Scientist: The target is bacterial succinyl-CoA--3-ketoacid-CoA transferase, with the sequence MSPKEVIARRVAGEIHPGMLVNLGIGLPSMVANYIPADFGVFFQAENGVIGLGARPPEGMEDPHLTDAGGGFVTAVPGAASIDSAMSFGLIRGGHLDMTVLGGLQVDERGYLANWMVPGQMVPGMGGAMDLVAGAKRVIVAMVHSAKGAAKIVPECTLPLTAARRVSLIVTEMAVIEPTEEGLVLRERGPGVAVEDIVAATTARLLIPGDPPEMTLV

The starting minibinder is MEKEEARKFYKRASAFLEEMDKKAAKGEPFTPEEMNRMYDAFRQGIIIYEELEDSDEFEDDEDEAEDFLELLMKMRKLLLKMQELYEKAQ

The predicted pose of the binder on its target:
Amino acid sequence: MSPKEVIARRVAGEIHPGMLVNLGIGLPSMVANYIPADFGVFFQAENGVIGLGARPPEGMEDPHLTDAGGGFVTAVPGAASIDSAMSFGLIRGGHLDMTVLGGLQVDERGYLANWMVPGQMVPGMGGAMDLVAGAKRVIVAMVHSAKGAAKIVPECTLPLTAARRVSLIVTEMAVIEPTEEGLVLRERGPGVAVEDIVAATTARLLIPGDPPEMTLV
Amino acid sequence: MEKEEARKFYKRASAFLEEMDKKAAKGEPFTPEEMNRMYDAFRQGIIIYEELEDSDEFEDDEDEAEDFLELLMKMRKLLLKMQELYEKAQ
């Protein structure tokens, strides 16, 4: 099982029926592949489509219906296409339950540095930063290290996406929860020792008890 | 080959970025098409960079991954500038 599959499957476990979930570019978009089409979850992509379903069988792709990462998806019953203004209305009304984002760095404050640009960049692209600010939960989905360099660090050295504590960090090695007290190691990846997580993380980790191994959907 | 595809993308994106940087320096206006092309290249670059972070193919040349990240950060900076110039022209 690849690192990205571990991450996507673990994040899928945070999603429950009735949620409206935004999936960011790249790795986060894979999460939808592990949610049953009739689960009752509505995914929002940056193009304003709500109700994205499972990946279509090969040869049945609709090139006009894609997720934020450009992957082909299906529409489920109740799917709707909305413009960026309606997407912002859903966010500002407090209806976005979760957003899943990739990351370059996350630090001890729980702040995220990633690729996102502020505001609406071009006509038709939607305001990714507004989607983050309006979500009830922000989950960071990323590989644990980049070529041996830690991505979970004492303080971000790259530009912050927002000065907001993210709700959960999911890597192939760990599930980490940022809190007022610091970064708490909640779970370890399949076959991953706590010592390996500590060695791969330059941020201070709070490790209560013996973190269980992840359950993957 | 993923490594060869990433190198081809890097060359094309670098050339496009340089061209757009020159246009911005001259104060020339950007079309929505130009901005969308830069954003699409940026999105593709993020996907490729995530493959590089996880791939053994660049294991013996760590500078390539760092160069790619630098390219993405430059593209991000230009997108912000393009947005600024577009809004001022409205």
């Amino acid at each position: 099982m690849s690192p990205k599959e571990v991450i996507a499957r673990r994040v899928a476990g945070e999603i429950h029926p009735g949620m409206l979930v935004n999936l960011g570019i790249g790795l986060p978009s894979m999460v939808a592949n592990y949610i049953p089409a009739d689960f009752g979850v509505f995914f929002q992509a940056e193009n304003g489509v709500i109700g994205l379903g499972a990946r279509p069988p090969e040869g049945m792709e609709d090139p006009h219906l894609t997720d934020a990462g450009g992957g082909f998806v299906t529409a489920v019953p109740g799917a709707a296409s909305i413009d960026s203004a309606m997407s912002f209305g859903l966010i500002r009304g407090g209806h976005l339950d979760m957003t899943v984002l990739g990351g370059l760095q996350v630090d001890e404050r729980g702040y995220l540095a990633n690729w996102m640009v502020p505001g609406q960049m071009v006509p038709g692209m939607g305001g990714a930063m507004d989607l983050v600010a309006g979500a009830k939960r922000v989950i960071v989905a990323m590989v644990h290290s980049a070529k041996g360099a830690a991505k979970i660090v004492p303080e971000c050295t790259l530009p912050l996406t927002a000065a907001r504590r993210v709700s959960l960090i999911v890597t192939e090695m760990a599930v980490i929860e940022p809190t007022e007290e610091g970064l708490v190691l909640r779970e370890r990846g399949p076959g991953v020792a706590v010592e390996d997580i500590v060695a791969a993380t330059t941020a201070r980790l709070l490790i209560p008890g013996d973190p269980p191994e992840m359950t993957l959907v | 080959m993923e490594k060869e595809e990433a190198r081809k993308f890097y060359k094309r994106a670098s050339a496009f970025l340089e061209e757009m940087d020159k246009k911005a320096a001259k104060g020339e206006p950007f079309t929505p098409e130009e901005m969308n092309r830069m954003y699409d290249a940026f999105r593709q670059g993020i996907i490729i960079y995530e493959e590089l972070e996880d791939s053994d193919e660049f294991e013996d040349d760590e500078d390539e991954a760092e160069d790619f990240l630098e390219l993405l950060m430059k593209m991000r900076k230009l997108l912000l500038k393009m947005q600024e110039l577009y809004e001022k022209a409205q």

All structures and binding outcomes here come from computed predictions, not measurements.

In what direction, if any, would the binder substitution E51M move binding?

Colleague: Predicted binding stays about level. The binder's Glu51, on helix 2, forms a salt bridge with target Lys4. Methionine has no charge to offer, though its placement is too uncertain to say what it does instead. The starting design remains the baseline.

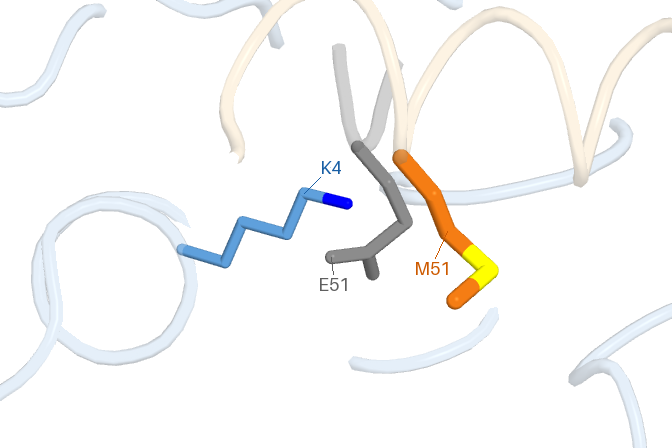
E51M beside target Lys4, with the old side chain in gray, the new one in orange and the target residue in blue. These views use one predicted model apiece and draw its polar contacts as dashes; the text goes by what most predictions agree on, which may be fewer bonds.

Scientist: Do S55M and Q83A together make a better or a worse binder?

Colleague: Neither; it is modelled as comparable. The binder's loop residue Ser55 hydrogen-bonds through its backbone to target Lys147, while Gln83, on helix 3, bonds to the backbone of target Gln120 and rests against target Met121. The variant has no reliable pose, so the fate of those contacts is unknown. Neither substitution is kept.

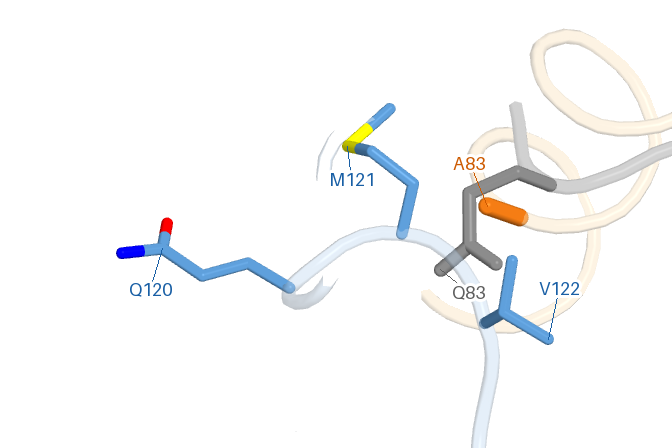
Q83A with target Gln120, Met121 and Val122.

Scientist: Is L72G expected to increase affinity?

Colleague: Yes, an increase is expected. Leu72, on the binder's helix 3, lies against target Trp115, which glycine only grazes. Elsewhere, binder Arg43, Glu53 and Asp54 gain packing against target Glu46, Lys151 and Lys4 respectively, although Arg43 loses its bond to the backbone of target Ala68. Glycine usually destabilizes a helix, but removing bulk here may let the binder settle differently. L72G enters the baseline.

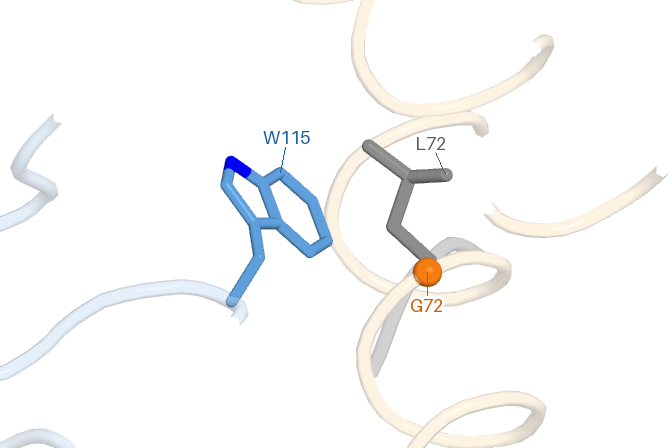
L72G with target Trp115.

Scientist: Which way would E62Q move binding?

Colleague: Neither way, by prediction. The binder's Glu62, on helix 3, leans on target Lys147, and the neutral glutamine hardly reaches it. Binder Tyr39 also stops packing against target Glu46. The charge at position 62 appears dispensable, and the baseline stands.

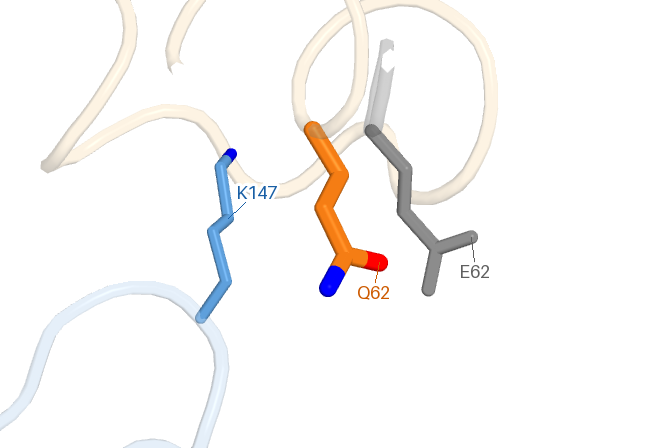
E62Q with target Lys147.

Scientist: Would you judge the binder better or worse with E87T?

Colleague: Comparable, in the predictions. Neither glutamate nor threonine at this helix 3 position keeps a steady hold on the target. Farther away, binder Tyr39 and Arg43 lose packing against target Glu46, and Arg43 loses its salt bridge to it, which suggests those interactions are not decisive. E87T is left out.

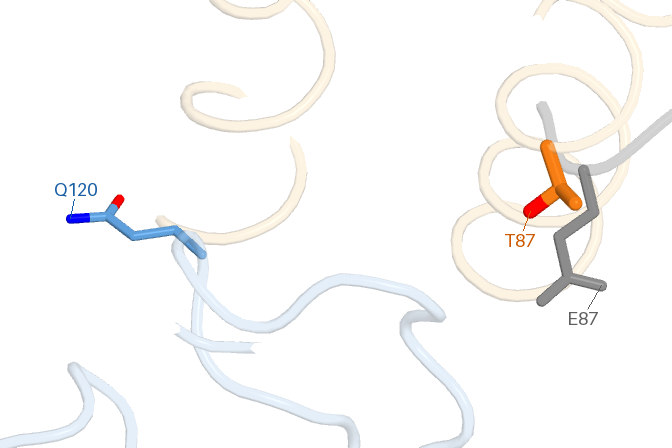
E87T with target Gln120.

Scientist: Should N36M with L80Y raise affinity?

Colleague: No; a decrease is expected. The binder's Asn36, on helix 2, has no lasting target contact, while its Leu80, on helix 3, makes a hydrophobic contact with target Val117. The variant cannot be placed with confidence, so the contacts don't explain the drop, and neither substitution can be blamed alone. Both are discarded.

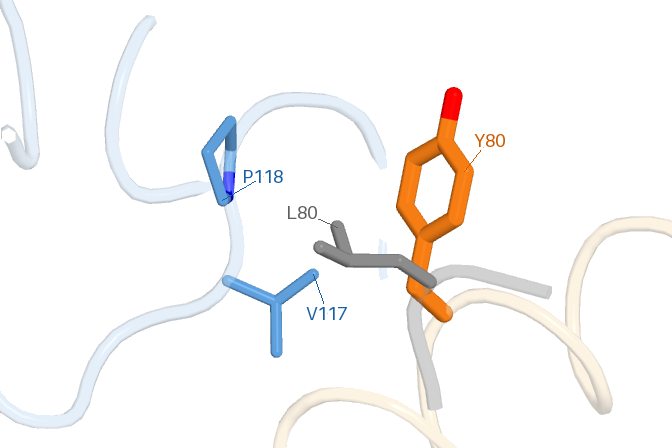
L80Y with target Val117 and Pro118.

Scientist: Where does Y39N take binding?

Colleague: Predicted binding stays put. The binder's Tyr39, on helix 2, hydrogen-bonds to target Glu46 and lies against both it and target Met121. The shorter asparagine makes no consistent contact. Binder Gln83 picks up target Gly119, while binder Arg43 and Arg76 lose packing against target Glu46 and Trp115 respectively. The tyrosine seems less important than its contacts suggest, but the baseline retains it.

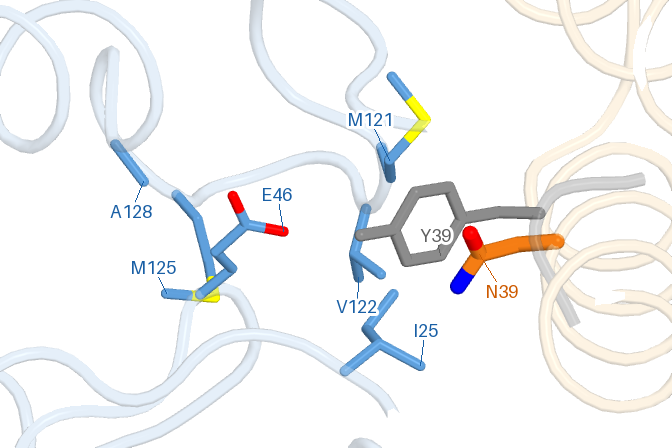
Y39N with nearby target residues, including Ile25, Glu46 and Met121.

Scientist: Does pairing D54Y with L80Y give a better or a worse binder?

Colleague: Neither; the computed binding is similar. On the binder's helix 2, Asp54 touches target Lys4 and Val143, whereas tyrosine touches target Pro3 and Val143. Binder Tyr80 meets target Val117 as leucine did, so a ring can fit there. New hydrogen bonds reach the backbone of target Lys147 and Met121, but the losses, including binder Glu50's backbone bond to target Lys4, may offset them. The baseline is unchanged.

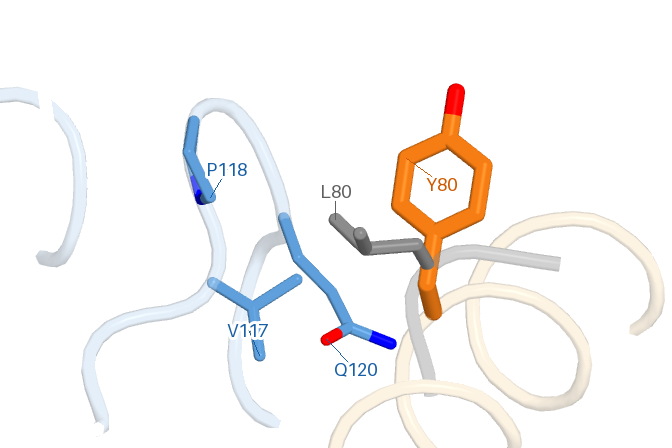
L80Y with target Val117, Pro118 and Gln120.

Scientist: Are E50N and F58M expected to strengthen binding?

Colleague: No, they are expected to weaken it. Glu50, on the binder's helix 2, sits against target Gly26, hydrogen-bonds to the backbone of target Leu27, and bonds through its own backbone to target Lys4. The binder's loop residue Phe58 only brushes target Lys147. Asparagine may be too short to replace the glutamate, but with paired substitutions and no dependable pose, that is conjecture. Neither carries forward.

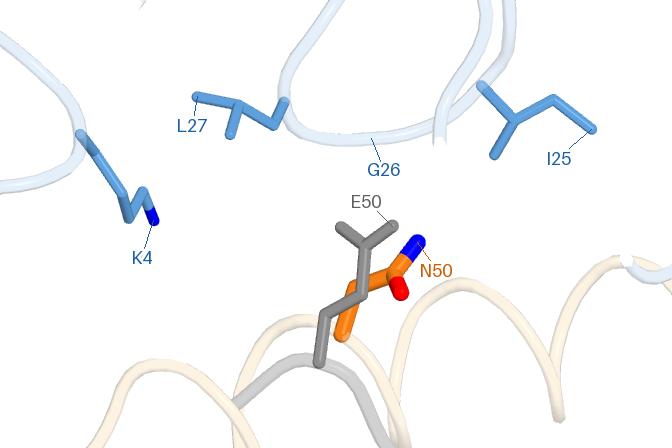
E50N with target Lys4, Ile25, Gly26 and Leu27.

Scientist: In what direction would D54A and L69A move binding?

Colleague: Downward, the predictions say. Binder Asp54 contacts target Lys4 and Val143, and binder Leu69, on helix 3, nestles against target Leu104 and Trp115. Alanine would probably leave that hydrophobic patch less well covered, though the new arrangement is uncertain and this round doesn't separate the substitutions. The baseline holds.

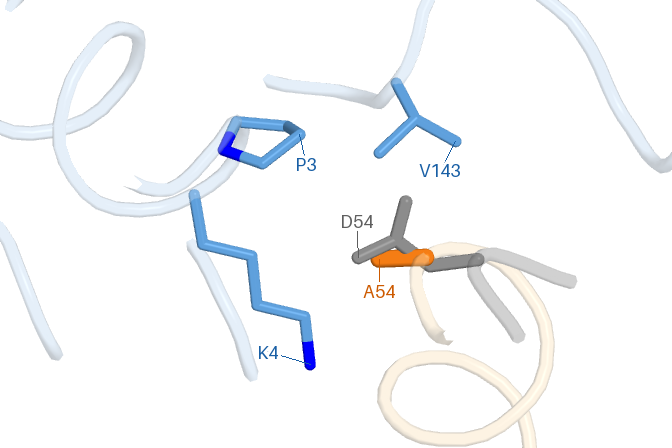
D54A with target Pro3, Lys4 and Val143.

Scientist: Is the binder better or worse with R43I and Y49V?

Colleague: Far worse, as modelled. Both positions are on helix 2. Binder Arg43 lies along target Ile25 and forms a salt bridge with target Glu46, while binder Tyr49 covers target Leu104 and Trp115. The replacements remove a charge and an aromatic ring, and both branch close to the backbone, which helices tend to dislike. Any of that could contribute, but no trustworthy pose emerges to show it. Both are dropped.

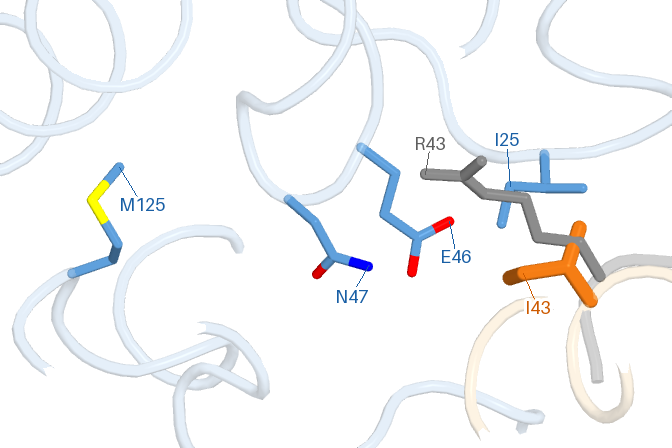
R43I with target Ile25, Glu46, Asn47 and Met125.

Scientist: Would you expect higher affinity from E51D with Q83N?

Colleague: Yes, higher affinity is predicted. In the current baseline, binder Glu51 only skims target Lys4, whereas the shorter aspartate forms a salt bridge with it. Binder Gln83 lightly touches target Pro118, Gln120 and Met121, and asparagine keeps only the faint Pro118 contact. Binder Met35 also gains target Pro123, while contacts with target Glu46 thin out. The salt bridge is a plausible cause, though it isn't tested alone. Both substitutions join the baseline.

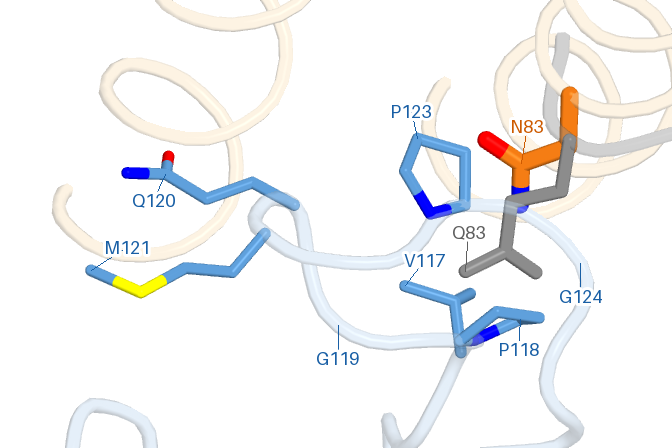
Q83N with the target loop that includes Pro118, Gln120 and Met121.

Scientist: How would L52F and E53D shift binding?

Colleague: Sharply downward, by prediction. On helix 2, the backbone of binder Leu52 hydrogen-bonds to target Lys147. Binder Glu53 fits against target Val143 and Ala146 and forms a salt bridge with target Lys151. Aspartate keeps the charge but may lack the reach, and phenylalanine may crowd its neighbors; the variant's pose is too doubtful to tell. Neither is adopted.

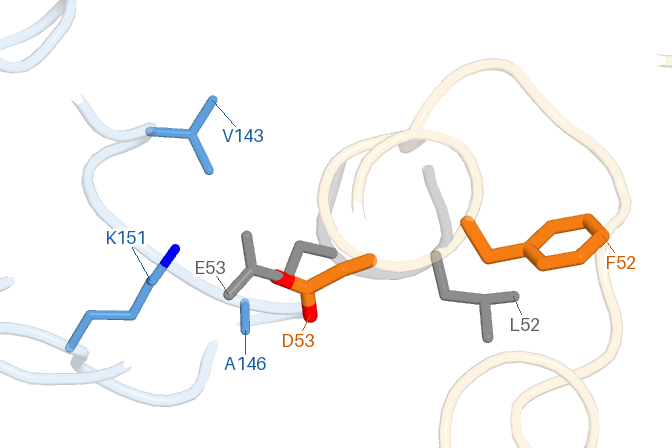
E53D and L52F with target Val143, Ala146 and Lys151.

Scientist: Do I46L and F68M turn this into a better or a worse binder?

Colleague: A better one, in the predictions. On helix 2, binder Ile46 contacts target Trp115, and leucine reaches target Ile25 as well. Position 68, on helix 3, scarcely meets that tryptophan with either side chain. Binder Phe42 gains a backbone hydrogen bond to target Trp115 and packing against target Met116. Binder Arg76 gains target Pro118, though binder Met35 and Met73 lose target Pro123 and Pro159. Leucine's shape may suit this hydrophobic surface, but the credit belongs to the pair, and both enter the baseline.

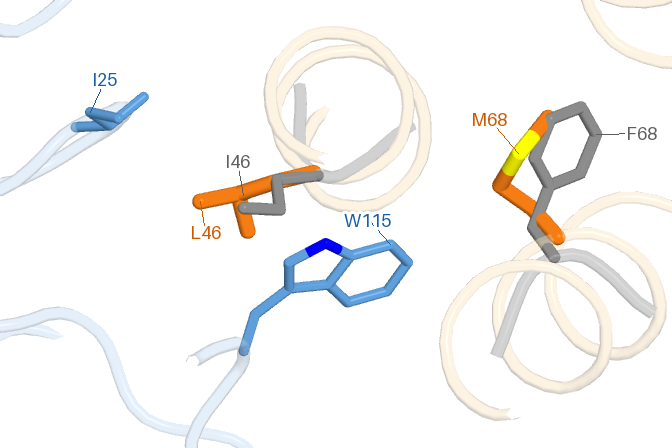
I46L and F68M with target Ile25 and Trp115.

Scientist: Is R76K expected to increase affinity?

Colleague: No; a large decrease is expected. Arg76, on the binder's helix 3, hydrogen-bonds to the backbone of target Met116 and rests against target Pro118 and Pro159. Lysine merely brushes target Leu104 and Trp115. The whole binder shifts, its Phe42 losing the newly gained contacts and its Tyr49 leaving target Leu104. Since the charge is unchanged, arginine's longer reach and flat, hydrogen-bonding tip probably matter. The baseline keeps Arg76.

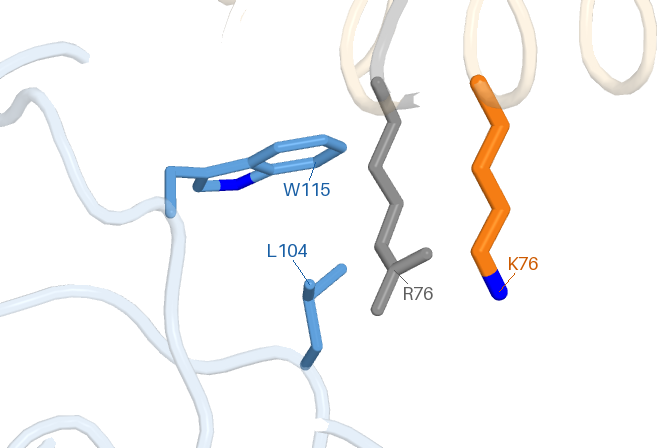
R76K with target Leu104 and Trp115, the old binder laid onto the new pose.

Scientist: Which way, if any, does A65F move binding?

Colleague: Upward, as computed. The binder's Ala65, on helix 3, has no stable target contact, but phenylalanine extends to target Ala146 and Lys147. Binder Ser55 gains a hydrogen bond to that lysine, while binder Leu69 loses target Trp115. The ring likely helps by covering unused surface, since alanine and the carbon stem of lysine both offer nonpolar contact. A65F goes into the baseline.

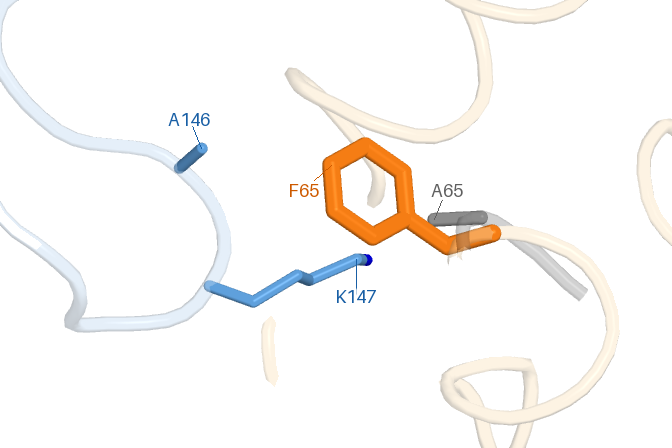
A65F with target Ala146 and Lys147.

Scientist: Would L46V with M73W make the binder better or worse?

Colleague: Much worse, according to the predictions. Binder Val46 still touches target Ile25 and Trp115. On helix 3, binder Met73 meets target Pro159 in this baseline, and tryptophan adds target Leu104, Trp115 and Leu158. Some hydrogen bonds appear elsewhere, but binder Phe42 loses its bond to target Trp115, binder Glu50 leaves target Gly26, and binder Asp61 loses its salt bridge with target Lys147. The bulky ring or the shorter valine may disturb the wider fit. Neither is kept.

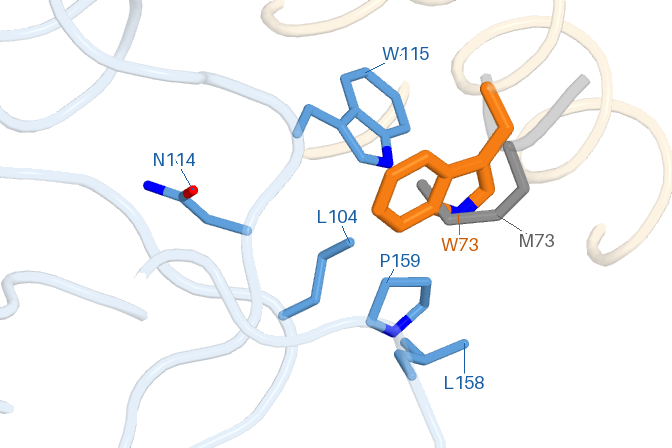
M73W with target Leu104, Asn114, Trp115, Leu158 and Pro159.

Scientist: Which design comes out best overall?

Colleague: The one carrying I46L, E51D, A65F, F68M, L72G and Q83N. It is predicted to bind far better than the start, with a confidently modelled interface. Its sequence is MEKEEARKFYKRASAFLEEMDKKAAKGEPFTPEEMNRMYDAFRQGLIIYEDLEDSDEFEDDEDEFEDMLELGMKMRKLLLKMNELYEKAQ

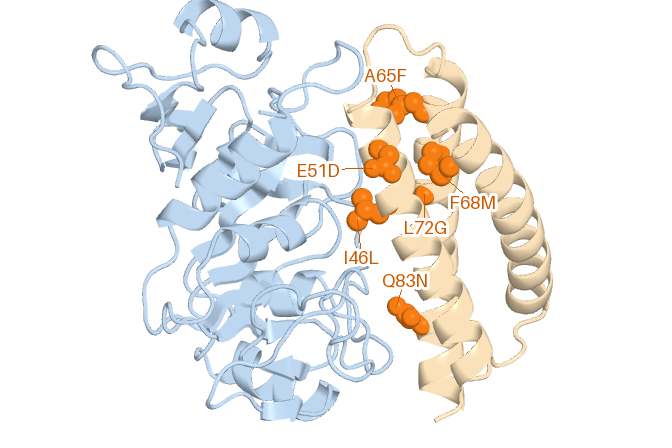
The whole final complex, with the target in pale blue, the binder in pale orange and the side chains that differ from the start as orange spheres.

Scientist: What does this target want from a binder?

Colleague: The predictions favor hydrophobic cover around target Trp115, Ile25 and Leu104, supplied by binder Phe42, Leu46, Tyr49 and Leu69, with binder Leu79 and Leu80 against target Val117. They favor arginine at binder position 76, bonding to the backbone of target Met116, along with glycine at 72 and an aromatic ring at 65 against target Ala146 and Lys147. Among the binder's polar residues, they favor keeping Glu50 at the backbone of target Leu27, and acidic side chains near the target's lysines, notably Glu53 beside target Lys151. Binder positions 39, 62 and 87 appear more forgiving.

They argue against lysine at binder position 76 and, with the caution that these substitutions come in pairs, against shorter side chains at 43, 49, 50, 53 or 69, or valine at 46 combined with tryptophan at 73. Keeping a charge or adding contacts is not enough: the predictions favor side chains whose length and shape preserve the fit of the surrounding interface.